Interviewer: A tyrosine sits on a helix at this site, close to two histidines. What protein does it belong to?

Designer: Jumonji domain containing 8, from Neognathae birds, possibly just one domain of it. Our binder is a nanobody. Every structure and outcome here is computed by comparing predicted interfaces, and none is measured.

Interviewer: The target sequence is: MEQLNGAVAFGIAGSGSGVPFHWHGPGYSEVIFGRKRWFLYPPDKTPHFHPNETTLAWLHHTYPALPLAERPLECTLRPGEVLYFPDRWWHATLNLDTSVFISTFLG

The starting nanobody is: QVQLAESGGGLVQPGGSLRLSCSASGGFSSFFLVGWYRQAPGKQRELVASILGFSDGLTNYADSVKGRFTISRDNVEKRVYLEMNNLKPEDTAVYYCNAFLGSDDYWGQGTQVTVSS

Predicted complex (target, then binder):
Amino acid sequence: MEQLNGAVAFGIAGSGSGVPFHWHGPGYSEVIFGRKRWFLYPPDKTPHFHPNETTLAWLHHTYPALPLAERPLECTLRPGEVLYFPDRWWHATLNLDTSVFISTFLG
Amino acid sequence: QVQLAESGGGLVQPGGSLRLSCSASGGFSSFFLVGWYRQAPGKQRELVASILGFSDGLTNYADSVKGRFTISRDNVEKRVYLEMNNLKPEDTAVYYCNAFLGSDDYWGQGTQVTVSS
């Protein structure tokens, strides 16, 4: 990191909500309460998704048809855990429970 | 090798109810997605309902069955259910349990549901 810019976003969101695939500068995210599942692609692997599709819909309809080589990296973030998202990595999220989270943007 | 087994199909009058059951020898908690599909004569197989393997409450339904059908998963009994209420003749089809695990796609043998007077 050449420069740290500490913009912080606090959020509360219900089960089944999430953010569809997008990318931005680097940062990290932590869950205070609940569980949040993350789907990630490196910058050179554009995800197959429809812009108006929720992450939940994408998981039910698009994800199962993906070739193995086009599957994302995945993890479930739980309270006390922190996920680092590198610069310009694609990511989508799905709240598995009502979740409270804090994201810090570094660039 | 995963084996899926369906039960609960049959003949029912319009407005009636059926409960389909699907079992897997190792249970369903390791599957990414579990669902019910159906295929009516002369039609392509279509999704009816599905549930994500890492949450009991994150479900999806075909519009034609919303409010009438409920998918659920019981990890203790190692079963996935489809509760079908207010059945209509257009629900007549062979119903298939489907489970997805990574690159592998598992199907049951199918169970016939017939809704007729």

Numbering is sequential along each chain, without an antibody scheme. With the start as our reference, what do F54T, G102D and D105E do?

Designer: They are predicted to improve binding, and this mutant becomes the reference. The start has no reliable placement, but now T54 in CDR2 rests against target L96, while D102 and E105 in CDR3 form salt bridges with target R37 and R71. Acids suit those arginines, though no substitution can take sole credit.

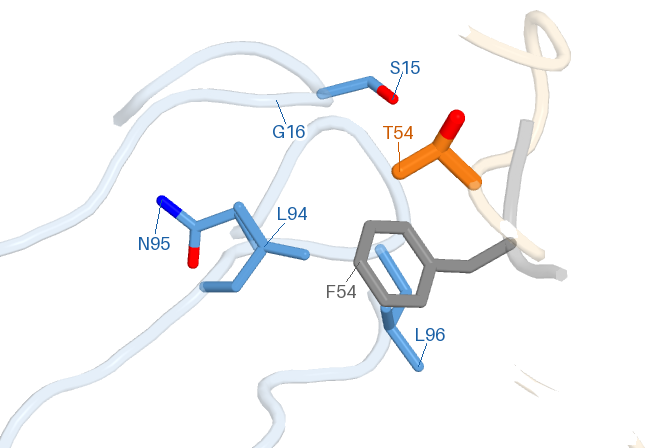
F54T near target S15, L94 and L96, with the old side chain gray, the new one orange and target residues blue. These views use one predicted model apiece and draw its polar contacts as dashes; the text follows the consensus of the predictions, so the two can differ.

Interviewer: What about F32H, D56N and L58I?

Designer: Predicted affinity is lower. In CDR1, F32 lies against target R37, F39, L59 and Y63, whereas the more polar histidine meets L96 in a shifted pose. Binder N56 loses the hydrogen bond to target S15, and I58 trades target L56 for S15. Leaving the hydrophobic patch may be costly.

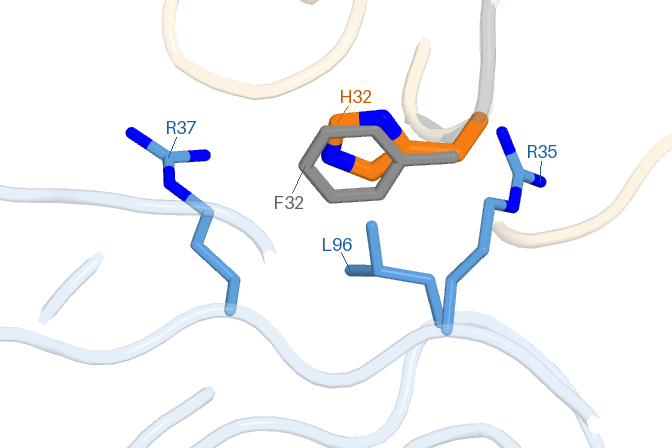
F32H with target R35, R37 and L96.

Interviewer: And F32R, S50T and E105W?

Designer: They are expected to reduce affinity sharply, leaving no dependable pose. R32 would bring positive charge beside target R37, and W105 cannot form the salt bridge to R71. Either could outweigh changing S50, which only grazes target H60.

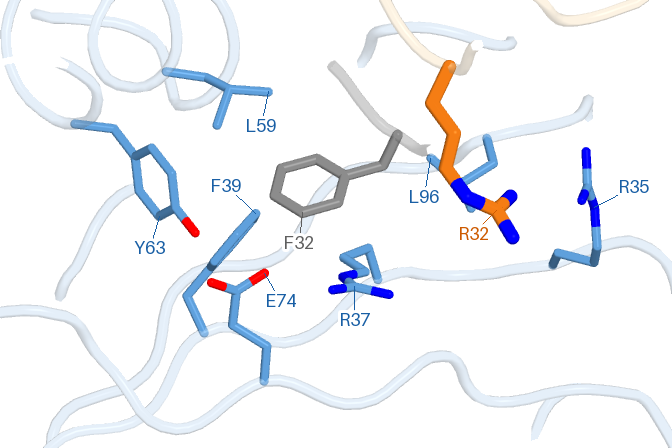
F32R with target R37, F39, L59 and Y63.

Interviewer: How does T54I fare alone?

Designer: Predicted affinity is about the same, so T54 stays. The pose shifts, and isoleucine contacts target R35 instead of L96. Binder F32 loses target F39 and Y63 but gains L96, and L33 gains target L59, so the exchanges may cancel.

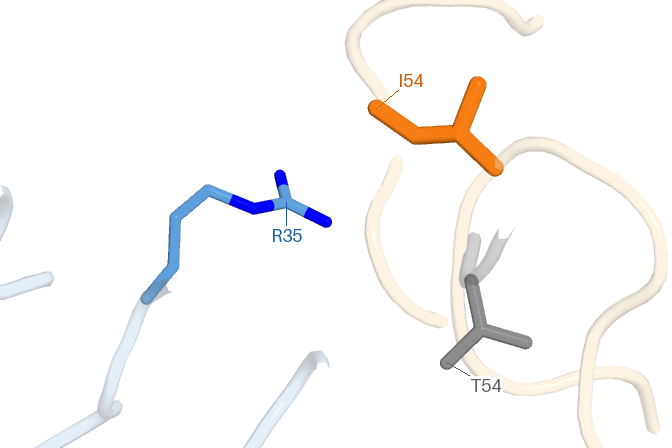
T54I beside target R35.

Interviewer: What of T54F, S55E and S103Y?

Designer: This mutant is far inferior by the score and cannot be placed reliably. In the reference, T54 touches target L96, S55 bonds backbone to backbone with it, and the backbone of S103 bonds to target R71. Larger side chains may crowd these close approaches.

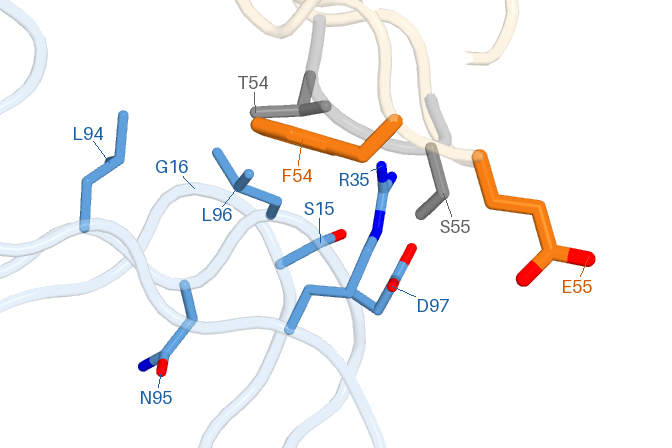
T54F and S55E near target R35, L96 and D97.

Interviewer: Suppose we combine T54L, L58F and D102G?

Designer: That is predicted to weaken binding. The pose moves, L54 only brushes target R35 and D97, and F58 adds target S15 and G16 to its contact with L56. G102 keeps the backbone hydrogen bond to target R37 but loses the salt bridge, a plausible cost.

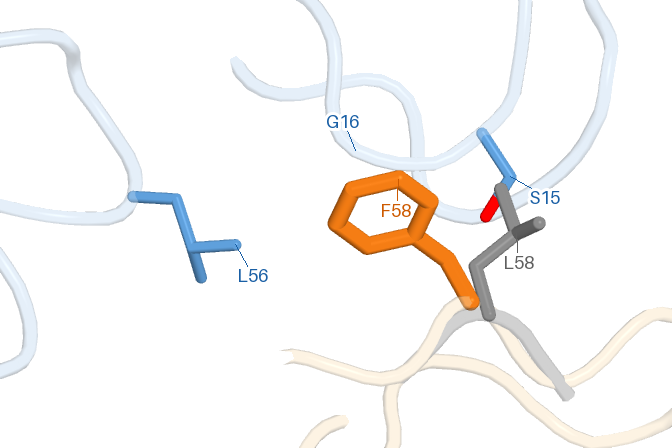
L58F with target S15, G16 and L56.

Interviewer: What does T59Q do?

Designer: It is predicted to impair binding. Binder T59 skims target H60, and glutamine finds no lasting partner. That small loss explains little, but elsewhere F32 leaves target F39 and Y63, and L52 leaves target L56, despite some new contacts.

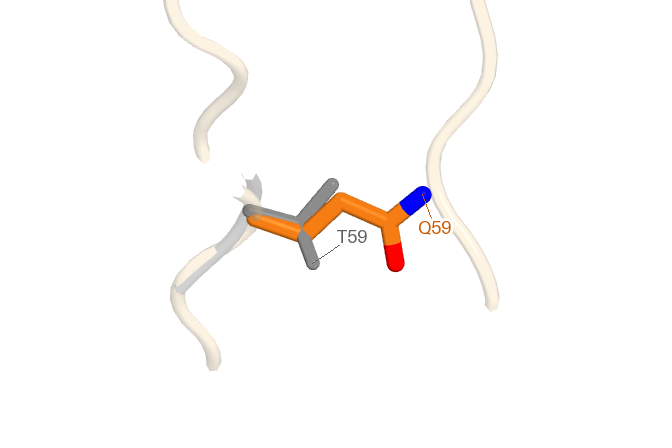
T59Q, with no target residue close enough to draw.

Interviewer: And L52S, G53Y and E105W together?

Designer: Predicted affinity is much lower, with no trustworthy pose. Serine would give up the hydrophobic surface that L52 presents to target L56, L59 and H60. Tyrosine adds bulk where the backbone of G53 bonds to target R35, and tryptophan removes the acid facing R71.

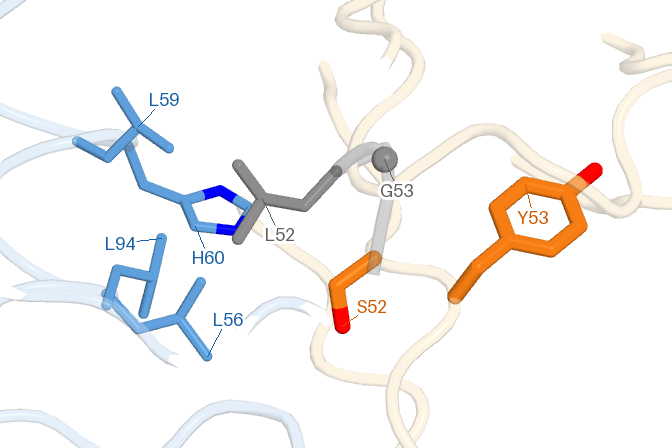
L52S and G53Y near target L56, L59 and H60.

Interviewer: How about L33V, L58R and F100L?

Designer: They are predicted to weaken binding greatly, and the placement becomes uncertain. L33 lightly touches the target's helical stretch, L58 meets target L56, and F100 covers target Y63 and P64. Shrinking two side chains and charging the third probably erodes this hydrophobic contact.

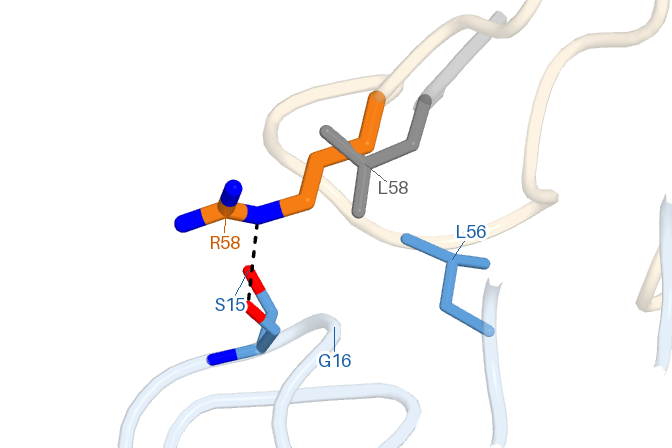
L58R with target S15, G16 and L56.

Interviewer: What happens with F32L alone?

Designer: It is expected to enhance affinity and becomes the reference. Leucine keeps the contacts with target R37, F39, L59 and Y63, while neighbouring L33 settles against target P64. A smaller, still hydrophobic side chain may fit more comfortably.

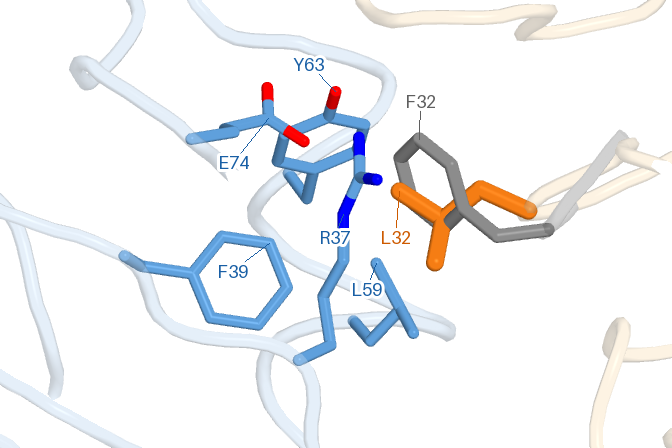
F32L with target R37, F39, L59 and Y63.

Interviewer: What about G53P, D56G and L101R?

Designer: Predicted affinity is higher, so all three carry forward into the reference. None makes a steady target contact, and the hydrogen bonds from G53 to target R35 and from D56 to target S15 disappear. However, T54 leaves target L96 to bond with R35 through both backbone and side chain, and L58 gains target G16, although L33 and L52 each lose a contact. Proline and glycine may reshape CDR2, but their effects aren't isolated.

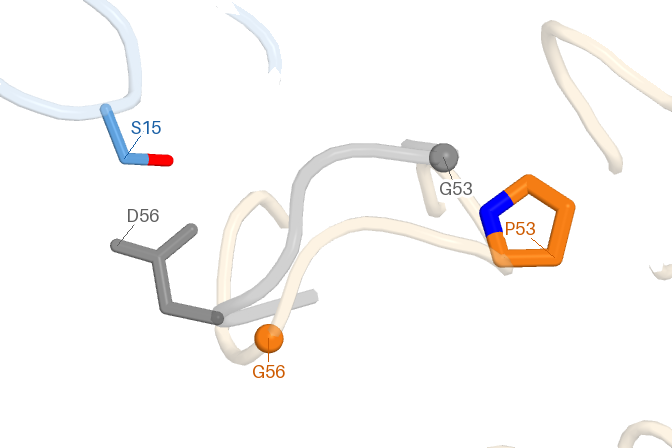
G53P and D56G near target S15.

Interviewer: And S50N, S55F and D102V?

Designer: They are predicted to impair binding severely, with no credible pose. In the reference, S50 hydrogen bonds to target H60, S55 bonds to the backbone of target L96, and D102 pairs with R37. Asparagine changes the reach of the first, and the hydrophobic replacements cannot supply the other two.

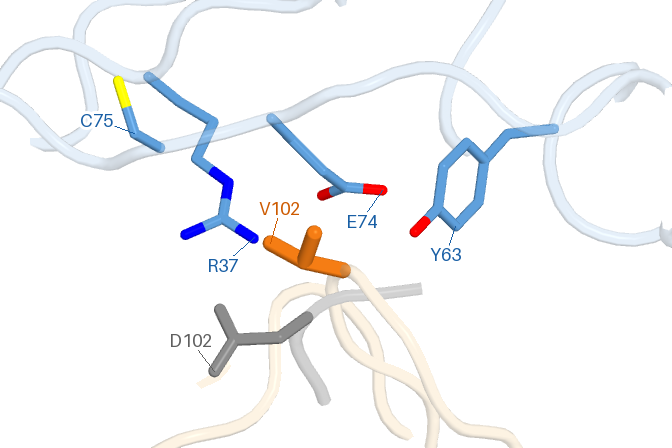
D102V, laid onto the reference pose, near target R37, Y63 and E74.

Interviewer: What do L52Y, S55I and S103R give?

Designer: A mutant far inferior by the score, whose position is unresolved. Tyrosine may be too large where L52 meets target L56 and L59, and isoleucine lacks the hydroxyl of S55. Arginine could disrupt the hydrogen bonds of S103 with target R71, P72 and E74.

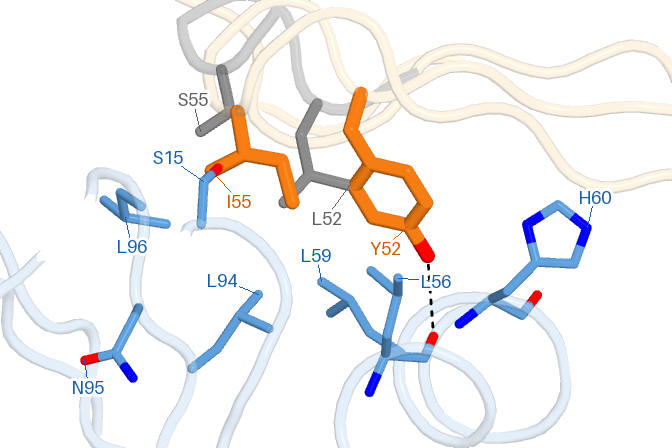
L52Y and S55I near target L56, L59 and L96.

Interviewer: How do L32I, L52F and S103D compare?

Designer: Predicted affinity is far lower, and no firm pose emerges. The first two stay hydrophobic but change shape against the patch around target L59. D103 would put an acid beside target E74, where serine hydrogen bonds. Repulsion is plausible, but so is poor fit.

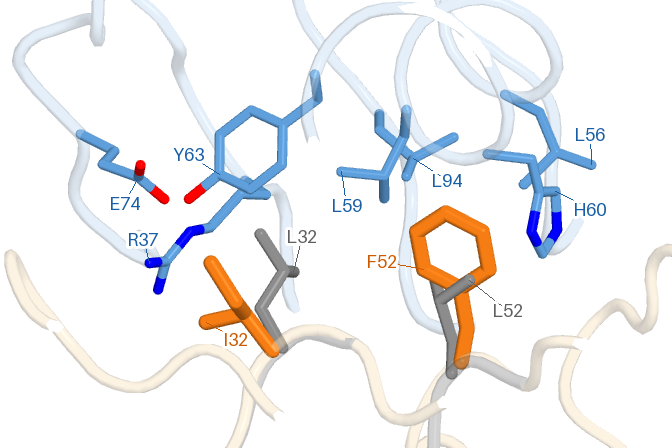
L32I and L52F, laid onto the reference pose, near target R37, L56, L59 and Y63.

Interviewer: And L33F by itself?

Designer: It is expected to reduce affinity drastically, with no dependable placement. L33 rests against target L59, and there may be too little room for an aromatic ring beside that helix.

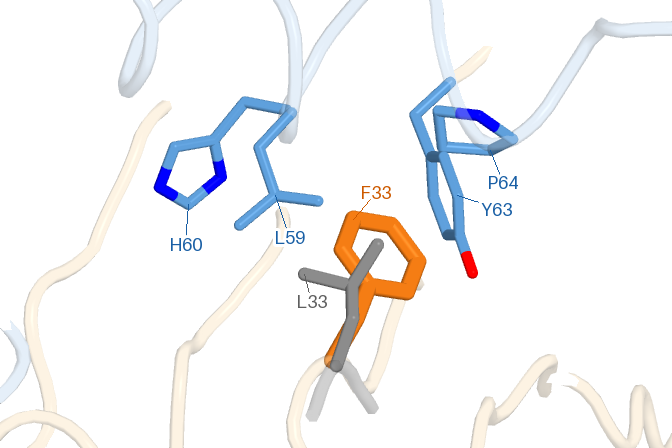
L33F with target L59, H60, Y63 and P64.

Interviewer: What about T59H?

Designer: It is predicted to weaken binding. Histidine grazes target H60 just as threonine does, and binder S55 gains contact with target L96. The contacts don't explain the decline.

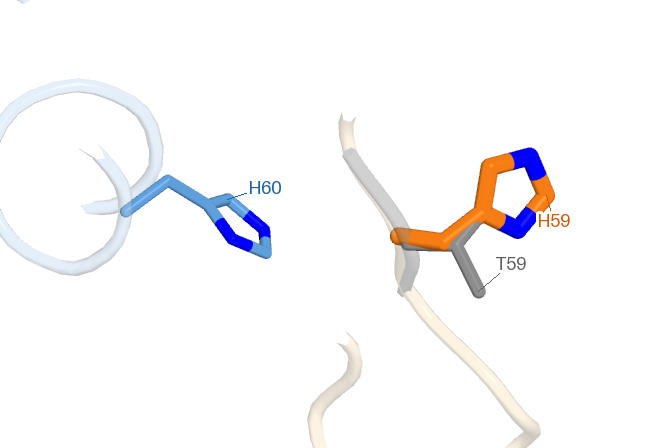
T59H beside target H60.

Interviewer: And L32R, I51Y and T54Q?

Designer: Predicted affinity is much lower, without a reliable pose. Arginine would put charge into the hydrophobic patch beside target R37, and the longer glutamine may miss the bonds T54 makes with target R35. Tyrosine adds bulk at I51, which only skirts target H60.

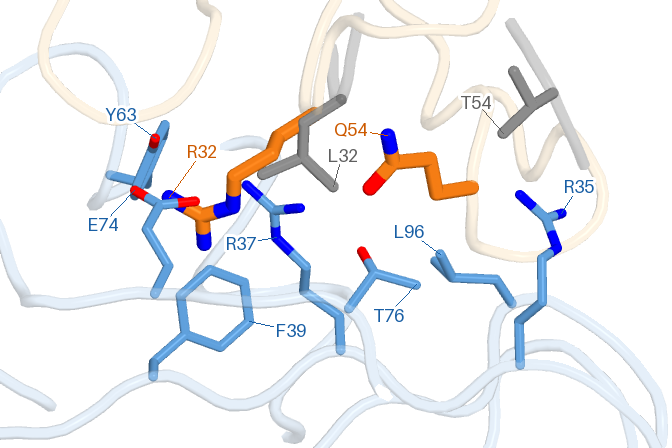
L32R and T54Q, laid onto the reference pose, near target R35, R37, F39 and Y63.

Interviewer: Which design comes out best overall?

Designer: The one carrying F32L, G53P, F54T, D56G, L101R, G102D and D105E. It is far superior to the start by the score, and its interface is predicted with confidence.

Its sequence is: QVQLAESGGGLVQPGGSLRLSCSASGGFSSFLLVGWYRQAPGKQRELVASILPTSGGLTNYADSVKGRFTISRDNVEKRVYLEMNNLKPEDTAVYYCNAFRDSDEYWGQGTQVTVSS

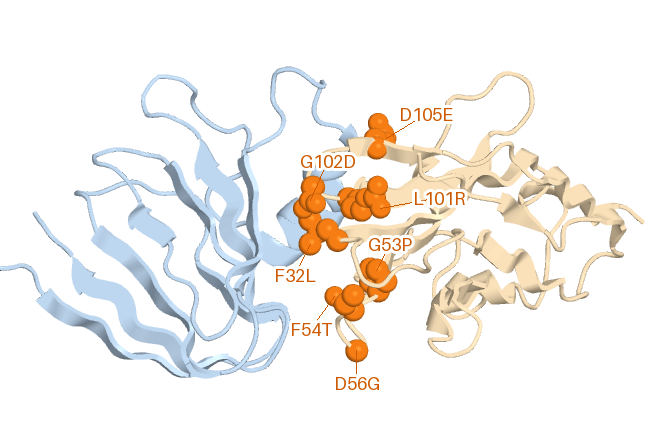
The final complex, with the target pale blue, the binder pale orange and side chains that differ from the start as orange spheres.

Interviewer: So what does this target want from a binder?

Designer: The predictions favor a hydrophobic centre of moderate bulk. Binder L32 meets target R37, F39, L59 and Y63, leucines at 33, 52 and 58 cover target L56 and L59 between them, and F100 lies against target Y63 and P64.

Around that, they favor acids at binder 102 and 105 for target R37 and R71, and small polar side chains for hydrogen bonds: S50 to target H60, T54 to R35, S55 to the L96 backbone, and S103 to the P72 backbone and E74. Framework N60 adds a bond to target H61.

They disfavor phenylalanine at binder 33 and glutamine or histidine at 59, each tested alone. On weaker evidence from combined substitutions, they also argue against arginine at 32, replacing L52, enlarging S55 or S103, and removing either CDR3 acid that pairs with an arginine.